The target is ChrR, a negative regulator of transcription from Pseudomonadota. The site of interest is a patch of strands and loops that mixes charged side chains with prolines, other nonpolar residues and exposed backbone. The binder is an antibody Fv.

Target sequence: MTEGKSWDVDLDAALTPNGRDWQPFREGIEVSWIYRAENGGSSAAFLRYAPGATVPRHRHAGYEHILILNGSQIDDNGVHGAGTMMVSPPGTGHAVVSEEGCVVLAVWEKPVEFL

Starting design: VH: EVQLQESGPSLVKPSQTLSLTCSVTGDSIDDGTWSWIRKFPGNKLEYMGYIHILGRTNYHPSLKSRISITRDTSKNQHYLQLSSVTTEDTATYYCANLFKGYWGEGTLVTVSA VL: DIVLTQSPATLSVTPGDSVSLSCRASQSIGTSLHWYQQKSHESPRLLIKYASTLESGIPSRFSGSGSGTDFTLSINSVETEDFGMYFCQQSKSLPYTFGGGTKLEIK

Computed backbone of the complex, before any changes:
Amino acid sequence: MTEGKSWDVDLDAALTPNGRDWQPFREGIEVSWIYRAENGGSSAAFLRYAPGATVPRHRHAGYEHILILNGSQIDDNGVHGAGTMMVSPPGTGHAVVSEEGCVVLAVWEKPVEFL
Amino acid sequence: EVQLQESGPSLVKPSQTLSLTCSVTGDSIDDGTWSWIRKFPGNKLEYMGYIHILGRTNYHPSLKSRISITRDTSKNQHYLQLSSVTTEDTATYYCANLFKGYWGEGTLVTVSA
Amino acid sequence: DIVLTQSPATLSVTPGDSVSLSCRASQSIGTSLHWYQQKSHESPRLLIKYASTLESGIPSRFSGSGSGTDFTLSINSVETEDFGMYFCQQSKSLPYTFGGGTKLEIK
């Protein structure tokens, strides 16, 4: 979905507790959408994990890019800290936890598939 | 229906190890983060720690030298061990998954000579 | 540790009254504040998550507001089943902490 012009997104606003509009997304995780395409399309959002929050095992139907802005995430491949961009090709899968919490920028080519 | 049930001895002597089991039905402990919380006389609640989907733990700093949280995913159970107990450990112990809103019924453990 | 201070400690009301319960955090926790109800001999029940989101199955007379350090649980027209203890809990930082509770009792 496009609105006919490009826009900027302030990454520091995602790190400010009320710098964006956050809503519950899933168990211990809040979302602030940048854009959300219609069914089957790409989406981008900031995600904010409470300490100990998890994402159950899921499969990536398209590329997933996760830039960790603060904190860390742990998955099957290890610990990923701030400043890391995690790139997951289609067909890969993992389960994710953030032990101390984190804020990430997520870009999905396609919606993930939960197993 | 998801149910969490704590079990274990209701009376423990000082200096012994308190051992509790949380049995989960209706959901898998392979998913999510599972916690122990205790309520002292006087209604004060203390978060004790968790075990998450990859099997790692995080503990309240004041308990870190005495606490162990483990799990057996084949039995769908997680466990609390608290060593070297004193009468100050007398409390009702709950297992929980705070993000899913699940709480067990709680079990009162009294530490007394 | 983030300290959560609840006030008042006890709130005596008549059914039908509207009430507000306060929870104050020792440092900013954004909206990472959750409200529980615990009746005698029962487990805590989640009412409100993330300061203002009503948990599924909770009556709409319950609402939450606030961000940063000051949070409020409101009950519009208290019913007899609402009497009991109310706790706030923060999920911003480990260890998670709970407030000392507010007892809502019949006048």

Binder residues carry H: for the heavy chain or L: for the light chain, and residues without a prefix belong to the target. Numbering is sequential along each chain. All structures and binding effects here are computed predictions, with no experimental measurement behind them. Each variant is made from, and compared with, the baseline, meaning the best design so far.

## Three loops at once

What does H:Gly32Ser + H:Phe99Gln + L:Leu94Phe do? It is predicted to bind far more weakly, and no reliable pose emerges. In the baseline, H:Phe99 in CDR-H3 lies against target Glu27, Gly28, Ala50 and Gly52, as well as Ala53. Losing that broad ring is a plausible cost, but added bulk near Thr54 or Pro51 from the other mutations could also matter.

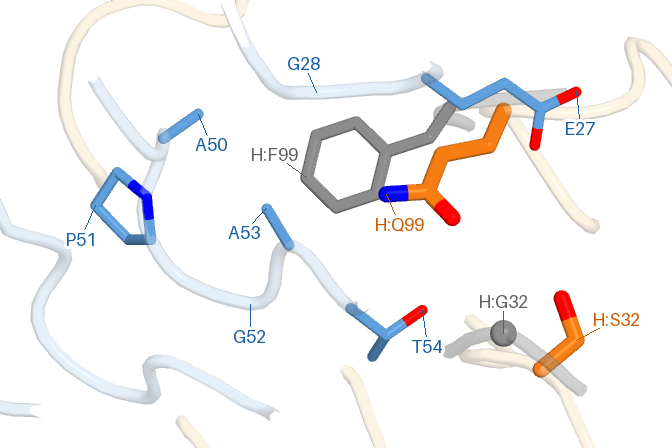
H:Phe99Gln + H:Gly32Ser, with old side chains gray, new ones orange and target residues, including Glu27, Ala50 and Thr54, blue. Throughout, dashed lines are the polar contacts of just the one model drawn; the description keeps to bonds found in a majority of the models.

## Two tyrosines and a leucine

How does H:Tyr50Gln + L:Leu94Val + L:Tyr96Met fare? It is a poorer predicted binder. Both new CDR-L3 residues still rest on target Pro51, but the tyrosines' hydrogen bonds disappear: H:Tyr50 to the Glu99 backbone and L:Tyr96 to the Pro51 backbone. Other contacts go too, including the salt bridge from H:Lys100 to Glu27, so the cost may be spread widely.

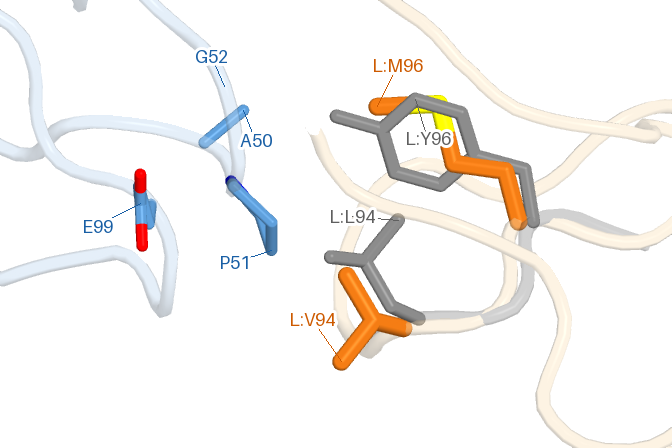
L:Tyr96Met + L:Leu94Val beside target Ala50, Pro51 and Gly52.

## Threonine in CDR-H2

What follows from H:Leu54Thr alone? The mutation is predicted to be severely damaging, leaving no dependable pose. The leucine sits against target Ile74 and Val97, and a shorter, more polar threonine probably covers this nonpolar pair poorly.

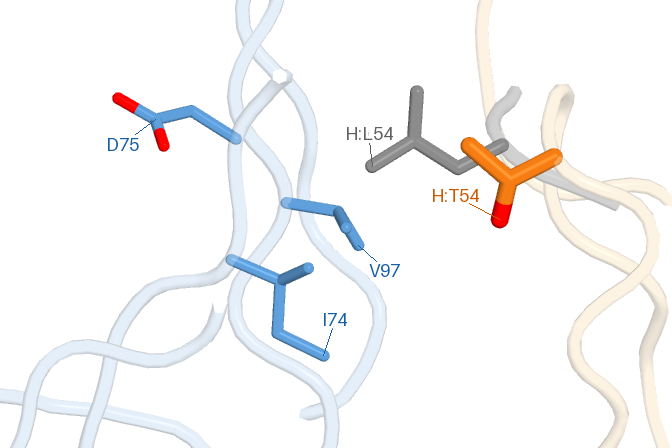
H:Leu54Thr laid onto the baseline pose, near target Ile74, Asp75 and Val97.

## Leucine in CDR-L2

And the opposite exchange elsewhere, L:Thr53Leu? It is predicted to be tolerated, with no clear gain, so the baseline stays. Either side chain leans on target Pro24, and the larger one finds no new partner. A hydrogen bond from L:Thr31 to Glu30 drops out.

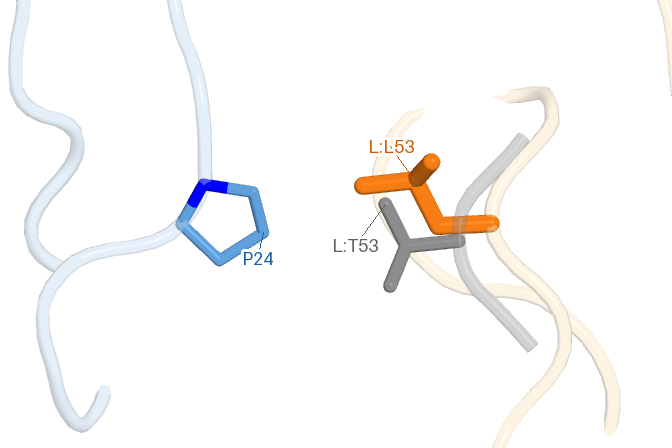
L:Thr53Leu next to target Pro24.

## Branched side chains and a lysine

Where does H:Thr33Ile + H:Leu54Val + L:Tyr96Lys lead? It gives a far poorer predicted binder that cannot be placed reliably. Isoleucine lacks the hydroxyl of H:Thr33, a CDR-H1 residue that hydrogen-bonds to the target Gly52 backbone. Valine has less reach toward Ile74 and Val97, and lysine replaces the ring on Pro51. Any of these could contribute.

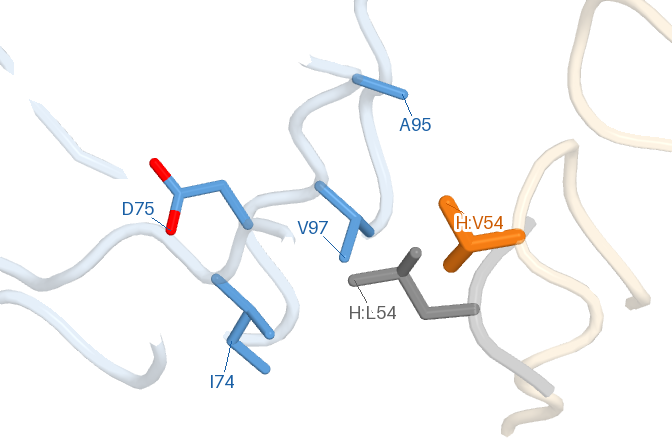
H:Leu54Val with target Ile74, Ala95 and Val97.

## Serine in CDR-H2

What is the effect of H:Arg56Ser? The variant is predicted to bind much more weakly, and its pose is uncertain. The arginine forms a salt bridge with target Glu99, which a short, neutral serine cannot make. As the only mutation, it suggests that this charge pair matters.

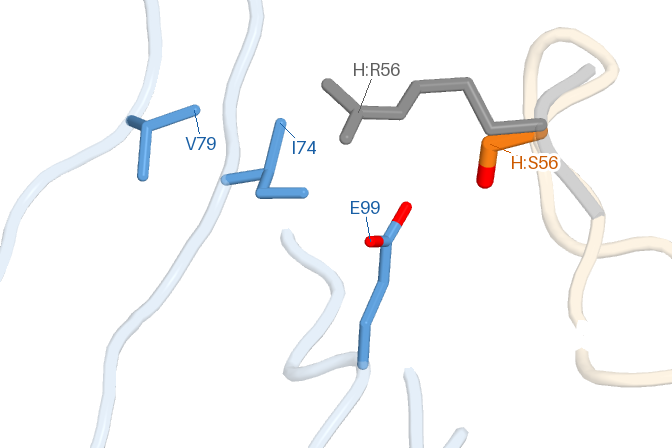
H:Arg56Ser overlaid on the baseline pose, with target Ile74, Val79 and Glu99.

## A shift in charge

How about H:Asp30Thr + H:Thr33Lys + L:Tyr96Lys? The set is predicted to be highly damaging, with no settled pose. H:Asp30 has no steady contact to lose, whereas the other two residues hydrogen-bond to the backbone of target Gly52 and Pro51. Two long, charged side chains may fit poorly around this uncharged turn.

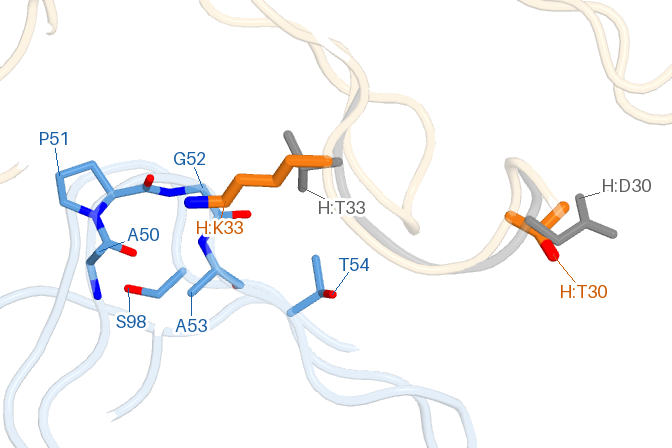
H:Thr33Lys + H:Asp30Thr laid onto the baseline pose, near target Gly52, Ala53 and Thr54.

## Two basic residues

Does H:Thr33Lys + H:Leu54Arg help or hurt? It makes a much poorer predicted binder, without a trustworthy pose. Positive charges replace both the partner of target Gly52 and the nonpolar cover over Ile74 and Val97. Burying an unpaired charge is costly, which could apply at either position.

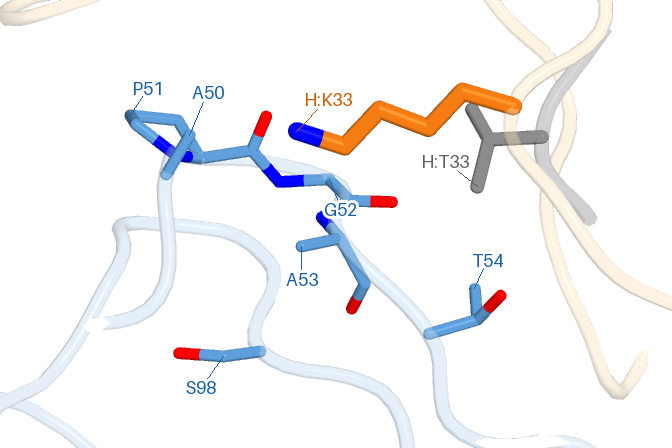
H:Thr33Lys superposed on the baseline pose, with target Pro51, Gly52 and Ser98.

## CDR-H3 and CDR-L2

What comes of H:Lys100Arg + L:Tyr50Ala + L:Thr53Ile? This variant is predicted to bind more weakly. Arginine preserves the salt bridge to target Glu27, and isoleucine still meets Pro24. Alanine, however, gives up the tyrosine's packing against Pro24, Gly28 and Glu30 and its hydrogen bond to the Gly28 backbone, making it the likeliest cause.

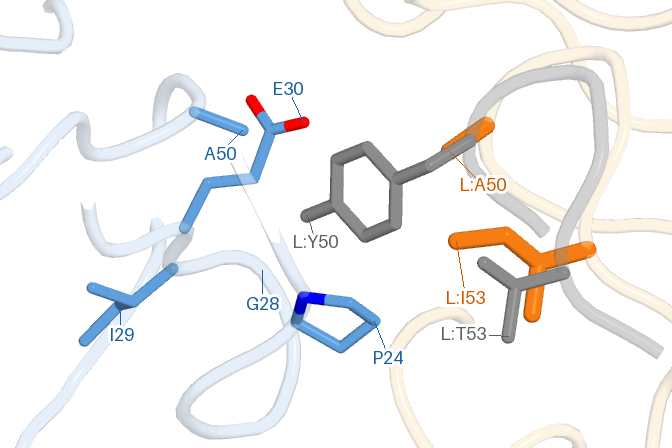
L:Tyr50Ala + L:Thr53Ile facing target Pro24, Gly28 and Glu30.

## CDR-H1 and CDR-L3

How does H:Gly32Arg + H:Thr33Leu + L:Tyr96Lys compare? It is predicted to be very damaging and yields no reliable pose. A bulky arginine replaces a glycine that only grazes target Thr54, while the hydrogen-bonding partners of Gly52 and Pro51 are both exchanged. Crowding and lost bonds are both plausible explanations.

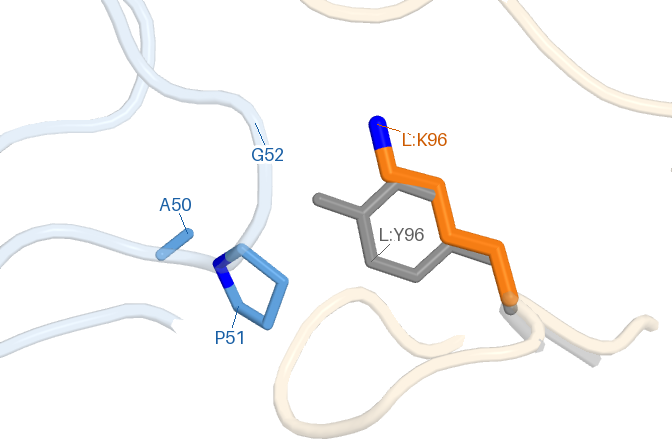
L:Tyr96Lys near target Ala50, Pro51 and Gly52.

## Histidine and tyrosine

What happens with H:His52Asn + L:Tyr96Lys? The pair is predicted to bind far more weakly, with its placement unresolved. The CDR-H2 histidine rests on target Val97 and hydrogen-bonds to Glu99, a double role that asparagine may not fill. L:Tyr96Lys keeps appearing in large predicted losses, but never alone, so its share is unknown.

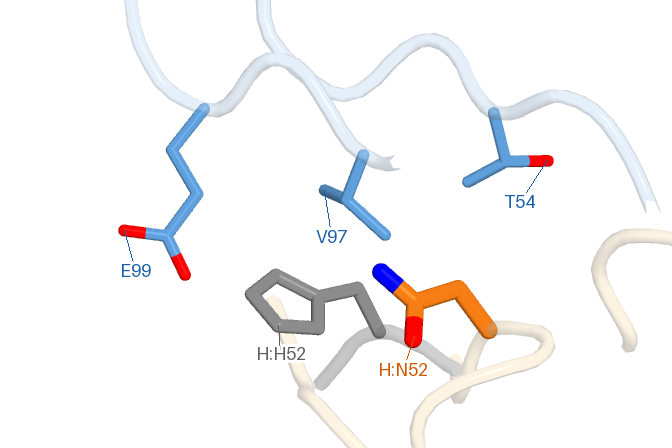
H:His52Asn with target Thr54, Val97 and Glu99.

## Smaller side chains

What does H:Thr33Ser + L:Leu94Gly + L:Tyr96Leu bring? It is a better predicted binder and becomes the baseline. Serine keeps the hydrogen bond to target Gly52. Leucine stays against Pro51 without the tyrosine's backbone bond, and glycine hardly reaches that proline. Elsewhere, H:Asp31 gains contact with Pro56 and L:Thr31 loses its bond to Glu30. Less bulk may let the loops settle better, but the contacts do not clearly explain the gain.

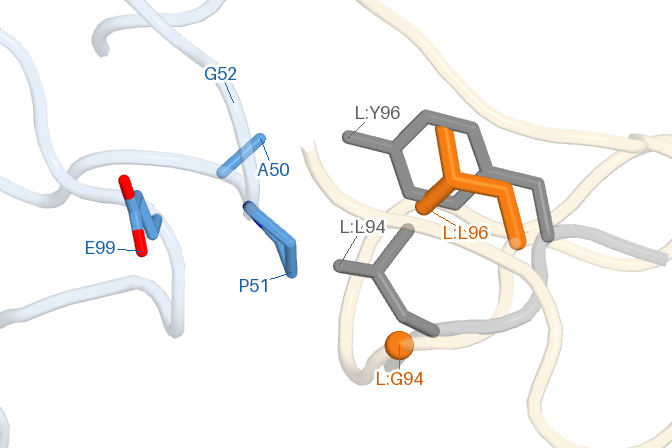
L:Tyr96Leu + L:Leu94Gly around target Ala50, Pro51 and Gly52.

## Isoleucine, asparagine and threonine

From this baseline, how does H:Asp31Ile + H:Ser33Asn + L:Ser91Thr perform? It is predicted to bind more weakly. The heavy-chain positions keep their contacts with target Pro56 and Gly52, and the CDR-L3 position still skims Ala50 and Pro51. The salt bridge from H:Lys100 to Glu27 is lost, so the harm may be indirect.

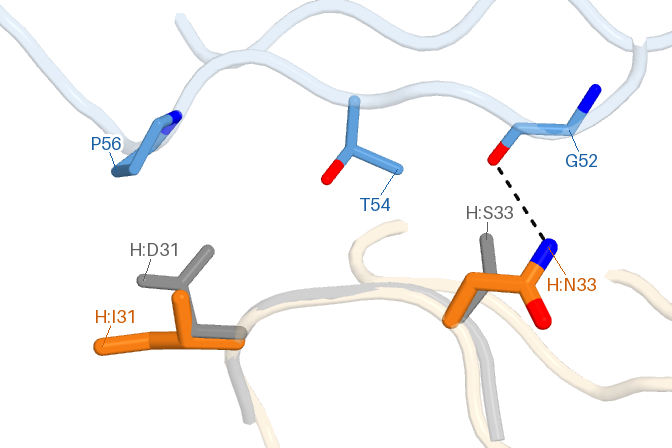
H:Ser33Asn + H:Asp31Ile beside target Gly52, Thr54 and Pro56.

## Methionine and arginine

What about H:Ile53Met + L:Lys92Arg? The pair is predicted to be advantageous and is carried forward. In CDR-H2, isoleucine contacts target Thr54 and Ala95, while the longer, flexible methionine also reaches Val55, Pro56 and Val97. In CDR-L3, a lysine that brushes Pro51 becomes an arginine near the like-charged Arg48. Methionine therefore seems the likelier source of the gain, though it is not tested alone.

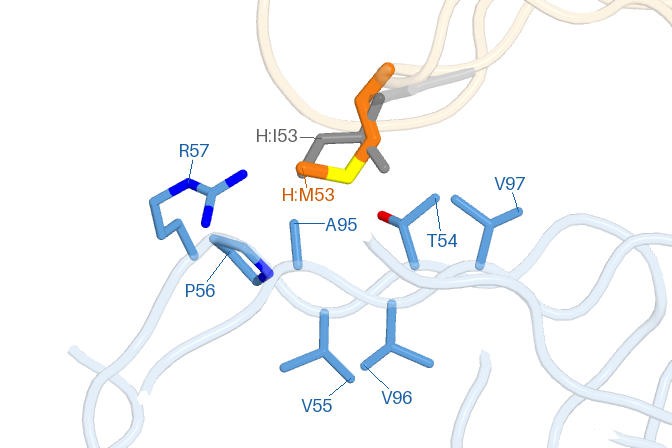
H:Ile53Met among target Thr54, Val55, Pro56, Ala95 and Val97.

## Aspartate in CDR-H2

How does the design respond to H:Arg56Asp? It becomes a far poorer predicted binder with no credible pose. The salt-bridge partner of target Glu99 is replaced by an acid that could repel it. Since neutral serine is also predicted to be very damaging here, losing the arginine may be explanation enough.

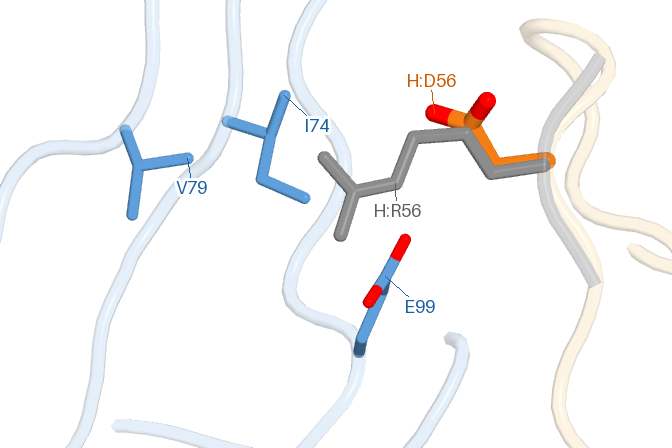
H:Arg56Asp placed on the baseline pose, near target Ile74, Val79 and Glu99.

## The first loop of each chain

What results from H:Gly32Leu + L:Ser28Val? The combination is predicted to be damaging. Leucine only grazes target Thr54, as glycine does, and valine keeps serine's contact with Pro17. H:Met53 trades Val55 for Val96 and H:Leu54 loses Val97, suggesting that added bulk disturbs the fit of CDR-H2.

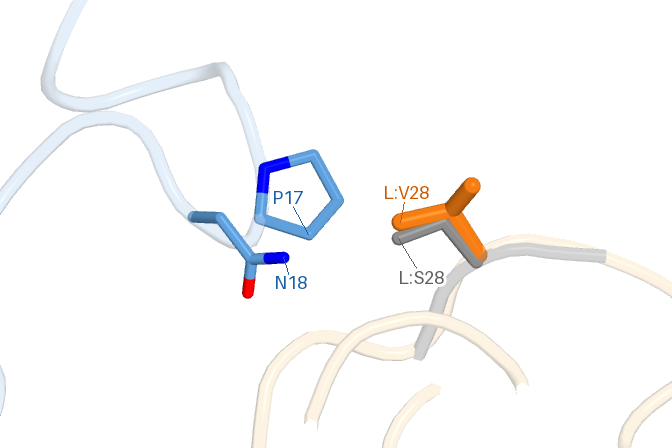
L:Ser28Val next to target Pro17 and Asn18.

## Aspartate in CDR-L1

What does L:Gly30Asp change? The variant is predicted to bind more tightly and becomes the baseline. Glycine scarcely meets target Pro17 and Asn18, whereas aspartate hydrogen-bonds to the Asn18 backbone and forms a salt bridge with Arg48. These bonds probably explain the gain, and the acid may also offset repulsion between Arg48 and L:Arg92.

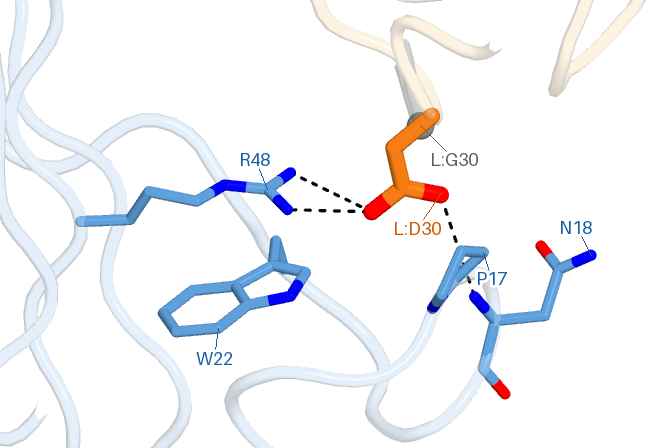
L:Gly30Asp with target Pro17, Asn18, Trp22 and Arg48.

## The resulting design

The best design carries H:Thr33Ser + H:Ile53Met + L:Gly30Asp + L:Lys92Arg + L:Leu94Gly + L:Tyr96Leu. It is a far better predicted binder than the start, with a confidently modelled interface.

Final design: VH: EVQLQESGPSLVKPSQTLSLTCSVTGDSIDDGSWSWIRKFPGNKLEYMGYIHMLGRTNYHPSLKSRISITRDTSKNQHYLQLSSVTTEDTATYYCANLFKGYWGEGTLVTVSA VL: DIVLTQSPATLSVTPGDSVSLSCRASQSIDTSLHWYQQKSHESPRLLIKYASTLESGIPSRFSGSGSGTDFTLSINSVETEDFGMYFCQQSRSGPLTFGGGTKLEIK

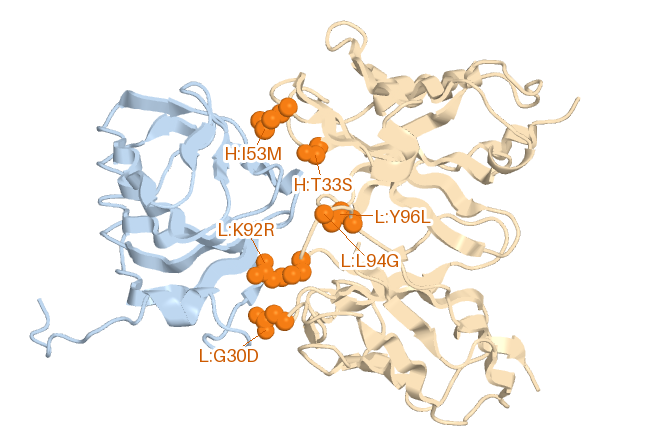
The whole final complex, with the target pale blue, the binder pale orange and side chains that differ from the start as orange spheres.

The predictions favor a binder anchored through CDR-H2, with H:Arg56 paired to target Glu99 and nonpolar H:Leu54 over Ile74 and Val97. Single mutations support both, as they do the acid L:Asp30 beside Arg48. Combined mutations point, less certainly, to a long, flexible H:Met53 and to keeping the rings of H:Tyr50, H:His52, H:Phe99 and L:Tyr50. The favored designs also retain a positive charge, H:Lys100, opposite Glu27.

Around target Pro51 and Gly52, the predictions favor a small hydrogen-bonding H:Ser33 together with nonpolar L:Leu96 and minimal L:Gly94. They argue against removing or reversing the charge facing Glu99 and against a short, polar replacement for H:Leu54. With less certainty, they also disfavor enlarging H:Gly32 or bringing bulky, positive side chains up to the Pro51 turn.